The starting design was a 70-residue minibinder, a leading loop followed by two helices, set against a loop-rich face of a metazoan SRCR domain-containing protein.

Here is the target: MLELLGSTPPACYDGSIRLVGGTNSMEGRVEVCSSGAWGTVCDDSWDSTDAGVVCRQLGYGSGTAFGSAYFGQGNGSIVLDDVQCVGSESYLTNCTHTTNHNCGHSEDAGVRCALCTTGSIRLVGGSHDWEGRVE

And here is the starting binder: QFPFGPGPEGRRQRANARESLRRKLQKLRQLRRELRNAKPSDRARRARLRRLIRKLIRMIREIIRRLRAQ

The predicted pose of the binder on its target:
């Protein structure tokens, strides 16, 4: 922490996500910050439940899962594999996963997000498919 | 999943899909070995492996379908 006063800030904060390589900001390869750097997610077990967690973490609604580097290969480490979200997680990194893998970047996972419905409550930060609570 | 794009982007997407398929077939063999080697009493590990194998088979089928459609 103290060294940050004399150095550049990290490129990202751990647990943050971004979408890269889509035609707009609501779709792309999923990149996750780990150890201050952007990494990718292997598409093994990647499904719409996982995509939904990503999209809701970013403030969107539901998501469609993409695999096989549909949105292009990333360059960093592959930091998550065998992601198995249950759907209620607030962050992708809270989902069950492993970091021990033999994946290549031809397997980088992506999503396409949908906007929240007009009935969504801003207090929830973006509607999600679970419960449909207006909270 | 959506169809491959046209031109160079489509060629890149097809190459990615073929390499992904090769890797997933290797992963499927690995998971099947792990399931065979798991102790029968470790029900949680066996259940987890079966879920992963089912999802992987669906992904493999989808990749093959996309490659055939083009």
């Amino acid at each position: 922490m103290l060294e940050l006063l004399g150095s550049t800030p990290p490129a990202c904060y751990d647990g943050s996500i971004r979408l890269v390589g889509g035609t707009n900001s609501m779709e792309g390869r999923v990149e996750v910050c780990s150890s201050g750097a952007w990494g990718t997610v292997c598409d093994d077990s990647w499904d719409s439940t996982d995509a939904g967690v990503v999209c809701r973490q970013l403030g969107y609604g539901s998501g469609t899962a993409f695999g096989s580097a549909y949105f292009g290969q990333g360059n960093g480490s592959i930091v998550l594999d065998d992601v198995q979200c249950v759907g209620s997680e607030s962050y992708l990194t809270n989902c069950t996963h492993t970091t021990n893998h033999n994946c290549g970047h031809s397997e980088d996972a992506g999503v396409r997000c949908a906007l929240c419905t007009t009935g969504s409550i801003r207090l929830v930060g973006g509607s999600h498919d679970w419960e449909g609570r207006v909270e | 999943q959506f169809p491959f794009g046209p031109g160079p982007e489509g060629r890149r997407q097809r190459a990615n899909a073929r390499e992904s398929l090769r890797r997933k077939l290797q992963k499927l063999r690995q998971l099947r070995r792990e399931l065979r080697n798991a102790k029968p009493s470790d029900r949680a590990r066996r259940a987890r492996l079966r879920r992963l194998i089912r999802k992987l088979i669906r992904m493999i089928r989808e990749i093959i379908r996309r490659l055939r459609a083009q």

Every structure and effect I describe came from computation, and none from experiment.

Helix 1 made most of the contacts. Its Gln13, Asn16 and Ser20 hydrogen-bonded along the target's Ser68 to Tyr70, while its Lys24 and Lys27 faced an acidic patch around target Asp44. Helix 2 added Leu52, Lys55 and Met59, and the binder's Phe2 rested on target Phe66 and Tyr70.

## Trial 1: R23Y+R48Y

With R23Y+R48Y, predicted affinity fell sharply. Binder Arg23, in helix 1, had hydrogen-bonded to the backbone of target Asn102 and lain against Gly104 and Glu107, whereas Arg48, in helix 2, only grazed target Gln84. The variant could not be placed reliably on the target. I suspect the loss of Arg23's long, positive side chain beside a glutamate, but the edits were not separated.

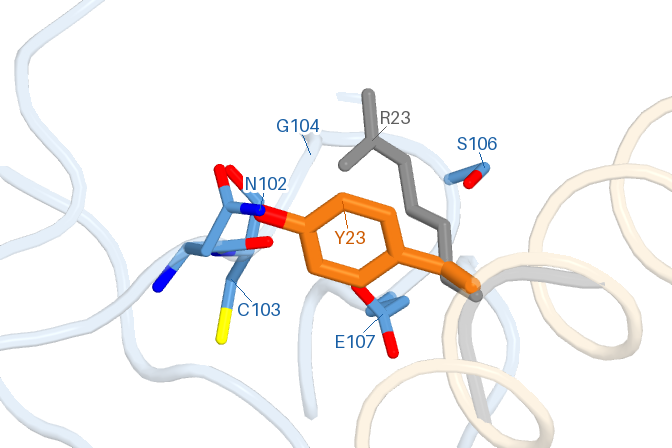
R23Y, laid onto the earlier pose near target Asn102, Gly104 and Glu107, with the old side chain gray, the new one orange and target residues blue. Only one of the repeated predictions is pictured each time, with dashes for its possible hydrogen bonds; the text goes by what most predictions agree on, which may be fewer bonds.

## Trial 2: S20V

S20V was predicted to be tolerated, with no gain over the start. The helix 1 serine had hydrogen-bonded to target Ser68. Valine, lacking a hydroxyl, simply nestled against Ser68, Ser106 and Glu107. Elsewhere, binder Asn16 lost its hold on target Ala69, while binder Arg48 gained hydrogen bonds to target Asp82 and Gln84, so gains and losses may have cancelled.

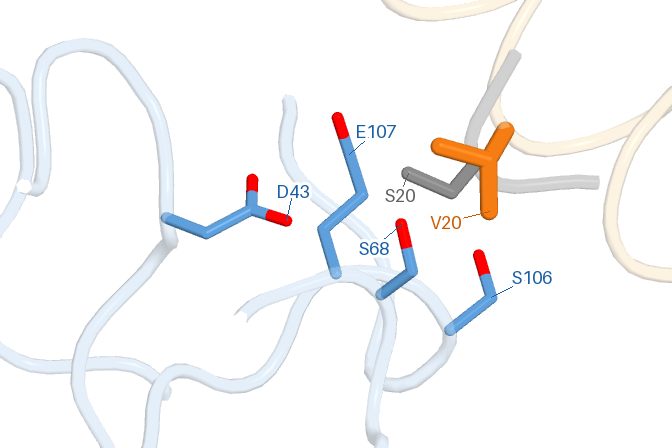
S20V with target Ser68, Ser106 and Glu107.

## Trial 3: N16G+R23G

N16G+R23G underperformed the starting design in silico by a wide margin. Binder Asn16 had hydrogen-bonded to target Gln73 and the Ala69 backbone, and binder Arg23 to the target's Asn102 backbone. With both side chains gone, no dependable binding arrangement emerged. Glycines can also loosen a helix. Suspicion again fell on Arg23, though again it had not changed alone.

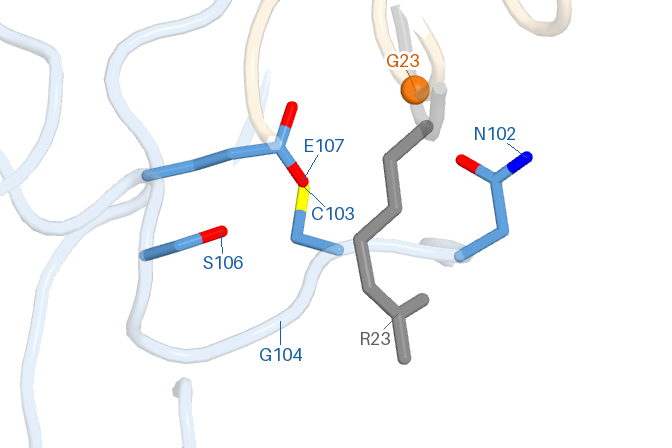
R23G with target Asn102, Gly104 and Glu107.

## Trial 4: K24D

Predicted affinity decreased with K24D. On helix 1, Lys24 had formed salt bridges with target Asp43, Asp44 and Glu107. The aspartate merely brushed target Ser68, and the binder sat differently. The likely explanation is that a short, negative side chain both forfeited those bridges and was repelled by the acidic patch.

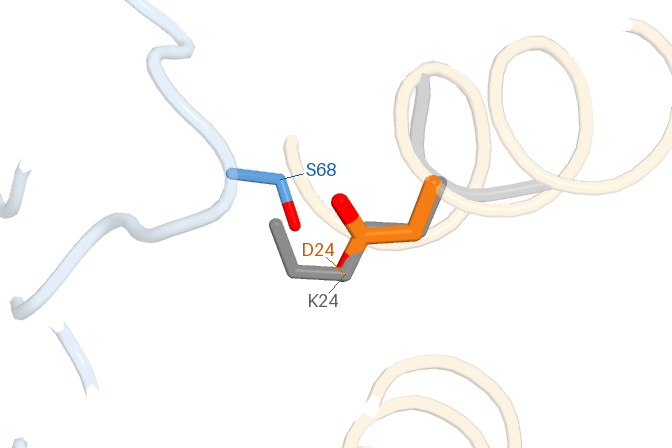
K24D near target Ser68, with the old binder laid onto the new pose.

## Trial 5: A17S

A17S left predicted affinity essentially unchanged. Alanine and serine at this helix 1 position both made only glancing contact with target Ser68, so the added hydroxyl apparently found no useful partner.

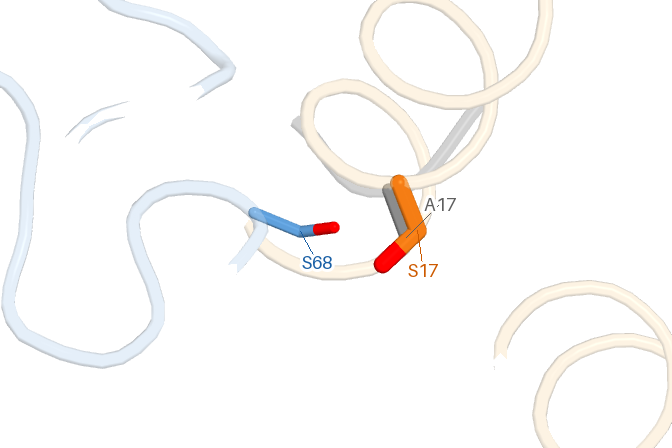
A17S beside target Ser68.

## Trial 6: Q13D+R66H

The pair Q13D+R66H was predicted to be damaging. Binder Gln13 had hydrogen-bonded to the backbone of target Tyr70, and Arg66, in helix 2, had skimmed target Ser68 and Tyr70. Neither replacement kept a lasting contact, and binder Phe2 came away from target Phe66. Aspartate is shorter than glutamine and lacks its hydrogen-bond donor, which may have mattered, although the histidine could share the blame.

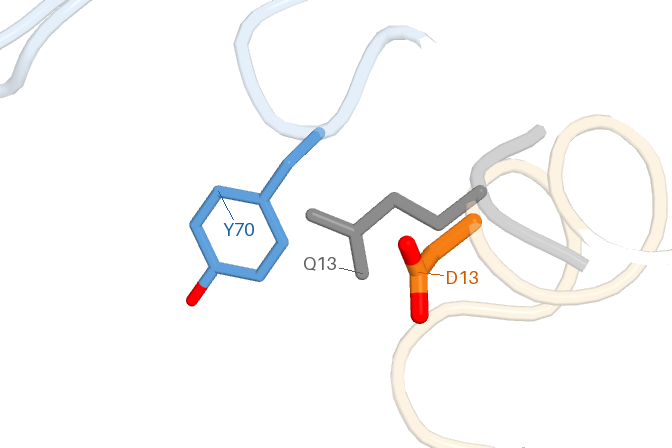
Q13D beside target Tyr70.

## Trial 7: R48S

R48S performed about as well in silico as the starting design, which remained the best design so far. Arginine and serine alike sat at the fringe of target Gln84. This binder arginine therefore looked dispensable, which pointed toward Arg23 in the first trial, though a bulky tyrosine at 48 might have done its own harm.

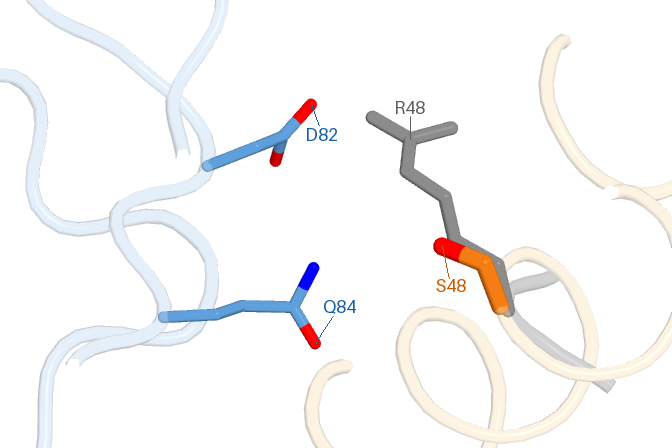
R48S with target Asp82 and Gln84.

## Trial 8: F2Y

With F2Y, predicted affinity rose, and the edit was carried forward. In the binder's leading loop, tyrosine kept the ring contacts that phenylalanine had made with target Phe66 and Tyr70, and added a hydrogen bond to the backbone of target Gly67. The gain plausibly came from giving a new hydroxyl a partner while preserving the aromatic fit.

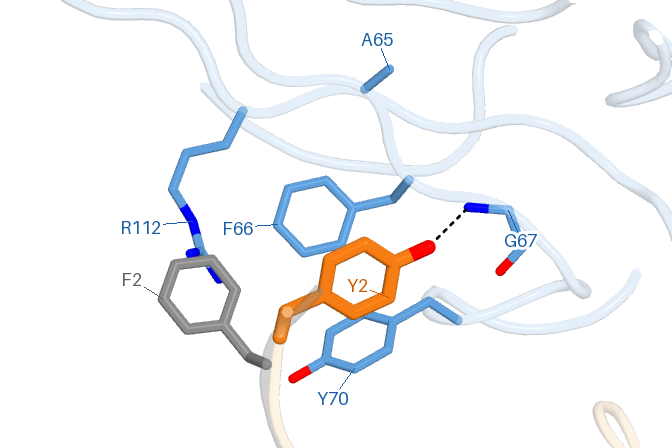
F2Y with target Phe66, Gly67 and Tyr70.

## Trial 9: Q1A+L56E

Added to the Tyr2 design, Q1A+L56E made no appreciable difference to predicted affinity. The binder's first residue had no settled contact in either form. In helix 2, Leu56 had lightly touched target Asp44, and glutamate put a negative charge near that aspartate. You might expect a penalty, and the contacts did not explain why none appeared.

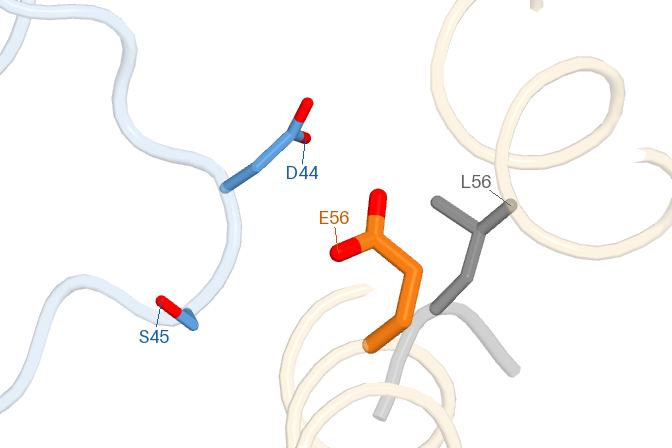
L56E with target Asp44 and Ser45.

## Trial 10: K55M

K55M was predicted to be severely damaging. In the model of the best design so far, Lys55 of helix 2 only grazed target Ser45 and Gln84, although at the start it had formed a salt bridge with target Asp47. Methionine instead settled against target Ala65 and Phe66. The binder shifted, and despite new contacts elsewhere, its Tyr2 lost target Phe66, Gly67 and Tyr70. Trading a charge for a hydrophobic side chain seems to have drawn the binder out of position.

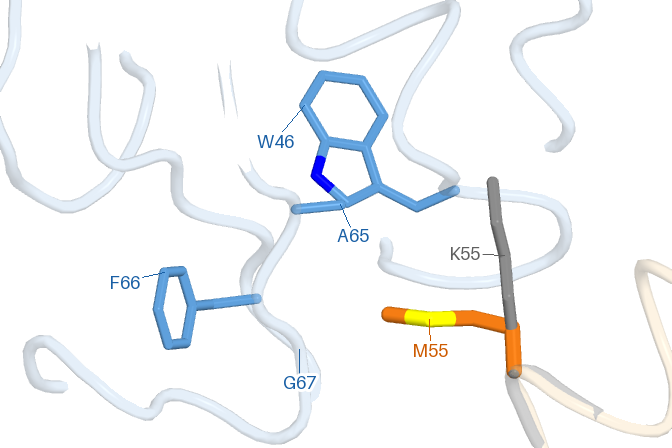
K55M near target Ala65 and Phe66, with the old binder laid onto the new pose.

## Trial 11: L56Q

L56Q outperformed the best design so far in silico and was kept alongside F2Y. Like leucine, the binder's new glutamine made only marginal contact with target Asp44, so the contacts offered little explanation. A neutral amide, able to donate hydrogen bonds, may suit that acidic neighbour better than either leucine or the glutamate tried earlier.

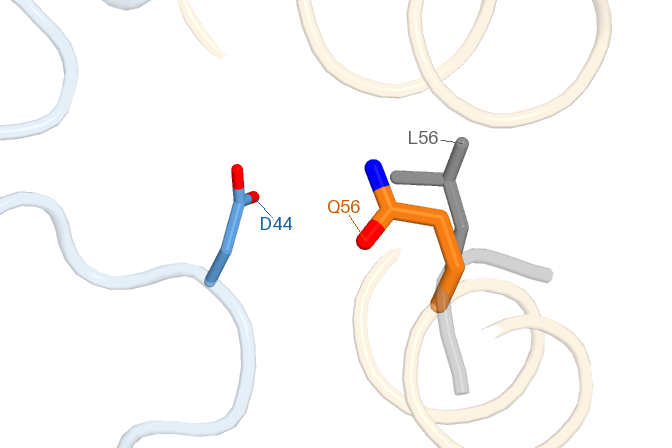
L56Q beside target Asp44.

## Trial 12: G5L+R58Q

Predicted affinity increased with G5L+R58Q, and both edits were carried forward. In the binder's loop, Gly5 had made no consistent contact, and leucine just reached target Tyr70. Position 58, in helix 2, had no stable partner before or after. Leucine may have restrained the loop, but such faint contact did not explain the gain, and neither edit could take sole credit.

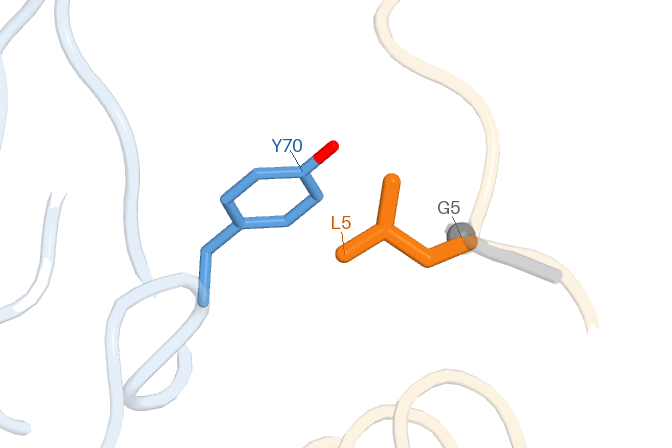
G5L beside target Tyr70.

## Trial 13: K55M

K55M, now made on the updated design, sent predicted affinity steeply down. Here binder Lys55 had lain against target Ser45 and formed a salt bridge with Asp47. Methionine went instead to target Trp46, Ala65 and Phe66, and the binder adopted a different pose. The same result in two backgrounds suggested that this lysine helped set the binder's orientation.

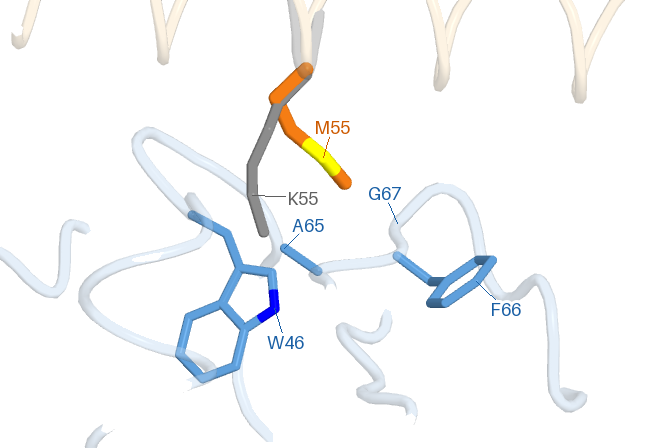
K55M near target Trp46, Ala65 and Phe66, with the old binder laid onto the new pose.

## Trial 14: E19D

E19D was predicted to be neutral and was not kept. Glu19, in helix 1, had leaned on target Ser106. The shorter aspartate retained the charge and the contact, and added a hydrogen bond to that serine. Perhaps the bond only replaced one to water.

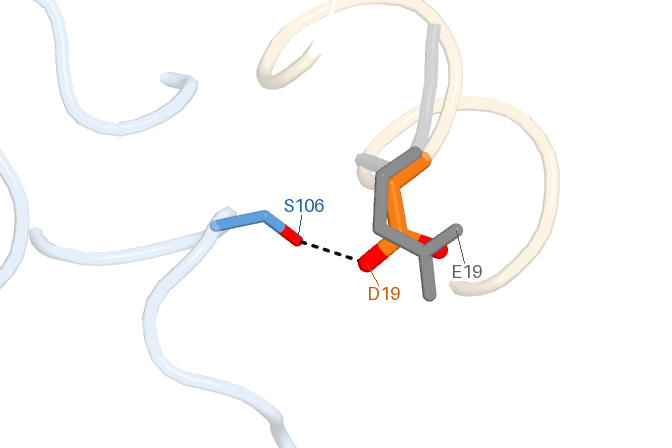
E19D beside target Ser106.

## Trial 15: N16L

Predicted affinity held steady with N16L, so asparagine stayed. Binder Asn16 had hydrogen-bonded to target Gln73 and the Ala69 backbone, whereas leucine fitted against target Gln73 and Ser106. Nonpolar contact may have made up for the lost bonds, something glycine could not have offered in the third trial.

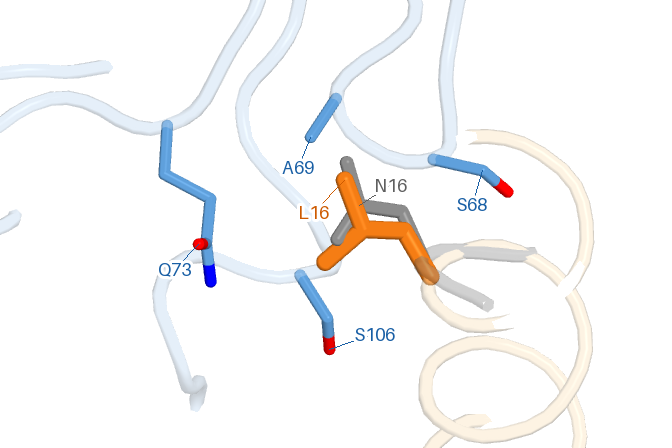
N16L with target Ala69, Gln73 and Ser106.

## Trial 16: L5Q

L5Q roughly matched the best design so far in silico, without replacing it. Glutamine in the binder's loop skimmed target Tyr70 much as leucine had, and binder Asn16 gained some contact with target Gln73. Whatever helped in the twelfth trial, it apparently did not require a hydrophobic residue here.

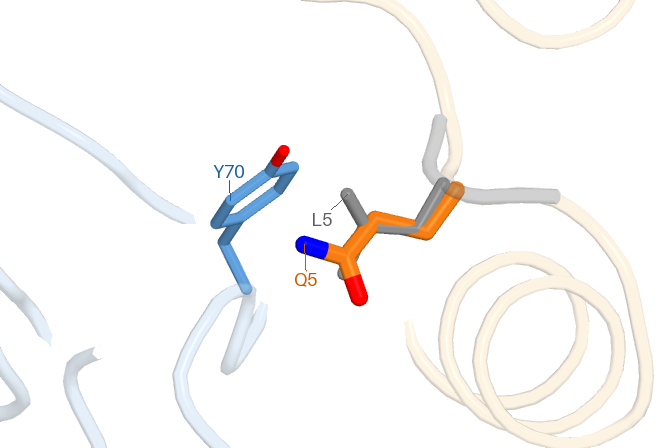
L5Q beside target Tyr70.

## Trial 17: L52F

L52F was predicted to be tolerated but brought no advantage. Leu52, in helix 2, had rested on target Asp82, and phenylalanine extended that contact to Gln84. A larger nonpolar surface probably had little to gain from such polar partners.

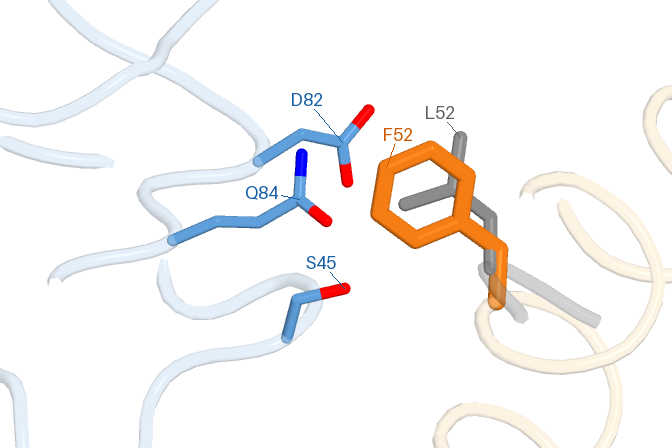
L52F with target Asp82 and Gln84.

## The final design and its lessons

The best design overall carried F2Y+G5L+L56Q+R58Q. It far outperformed the start in silico, and its interface was modelled with confidence. In that model, binder Gln56 hydrogen-bonded to target Asp44, and the backbone of binder Pro3 to target Tyr70.

Here is its sequence: QYPFLPGPEGRRQRANARESLRRKLQKLRQLRRELRNAKPSDRARRARLRRLIRKQIQMIREIIRRLRAQ

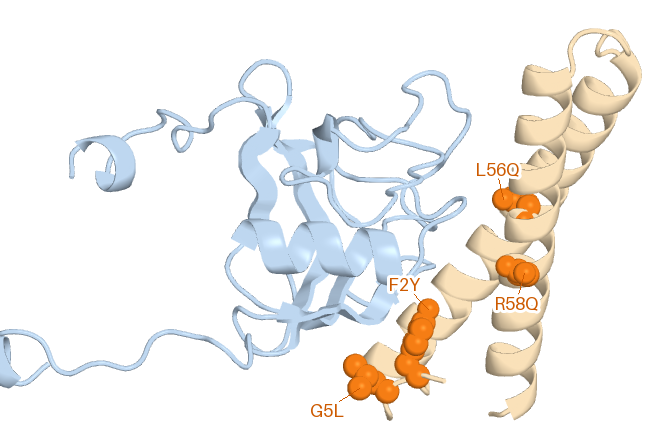
The whole final complex, with the target pale blue, the binder pale orange and side chains that differ from the start as orange spheres.

So what did this target want from a binder? The predictions favored positive side chains facing its acidic loops, most clearly binder Lys24 against target Asp43, Asp44 and Glu107, and binder Lys55 near target Asp47. The binder's Arg23 also looked important, though it changed only in paired edits. Its Lys27 and Met59 met the acidic patch too, but were never tested.

Around that charged centre, the predictions favored tyrosine at binder position 2, combining ring contacts with a backbone hydrogen bond, and a neutral amide at 56 beside target Asp44. Less certainly, they favored keeping glutamine at 13. Binder positions 16, 17, 19, 20, 48 and 52 each accepted a substitution without benefit, even where it added a contact. The changes to avoid, by these predictions, were an acid at 24, methionine at 55 and, probably, the loss of arginine at 23.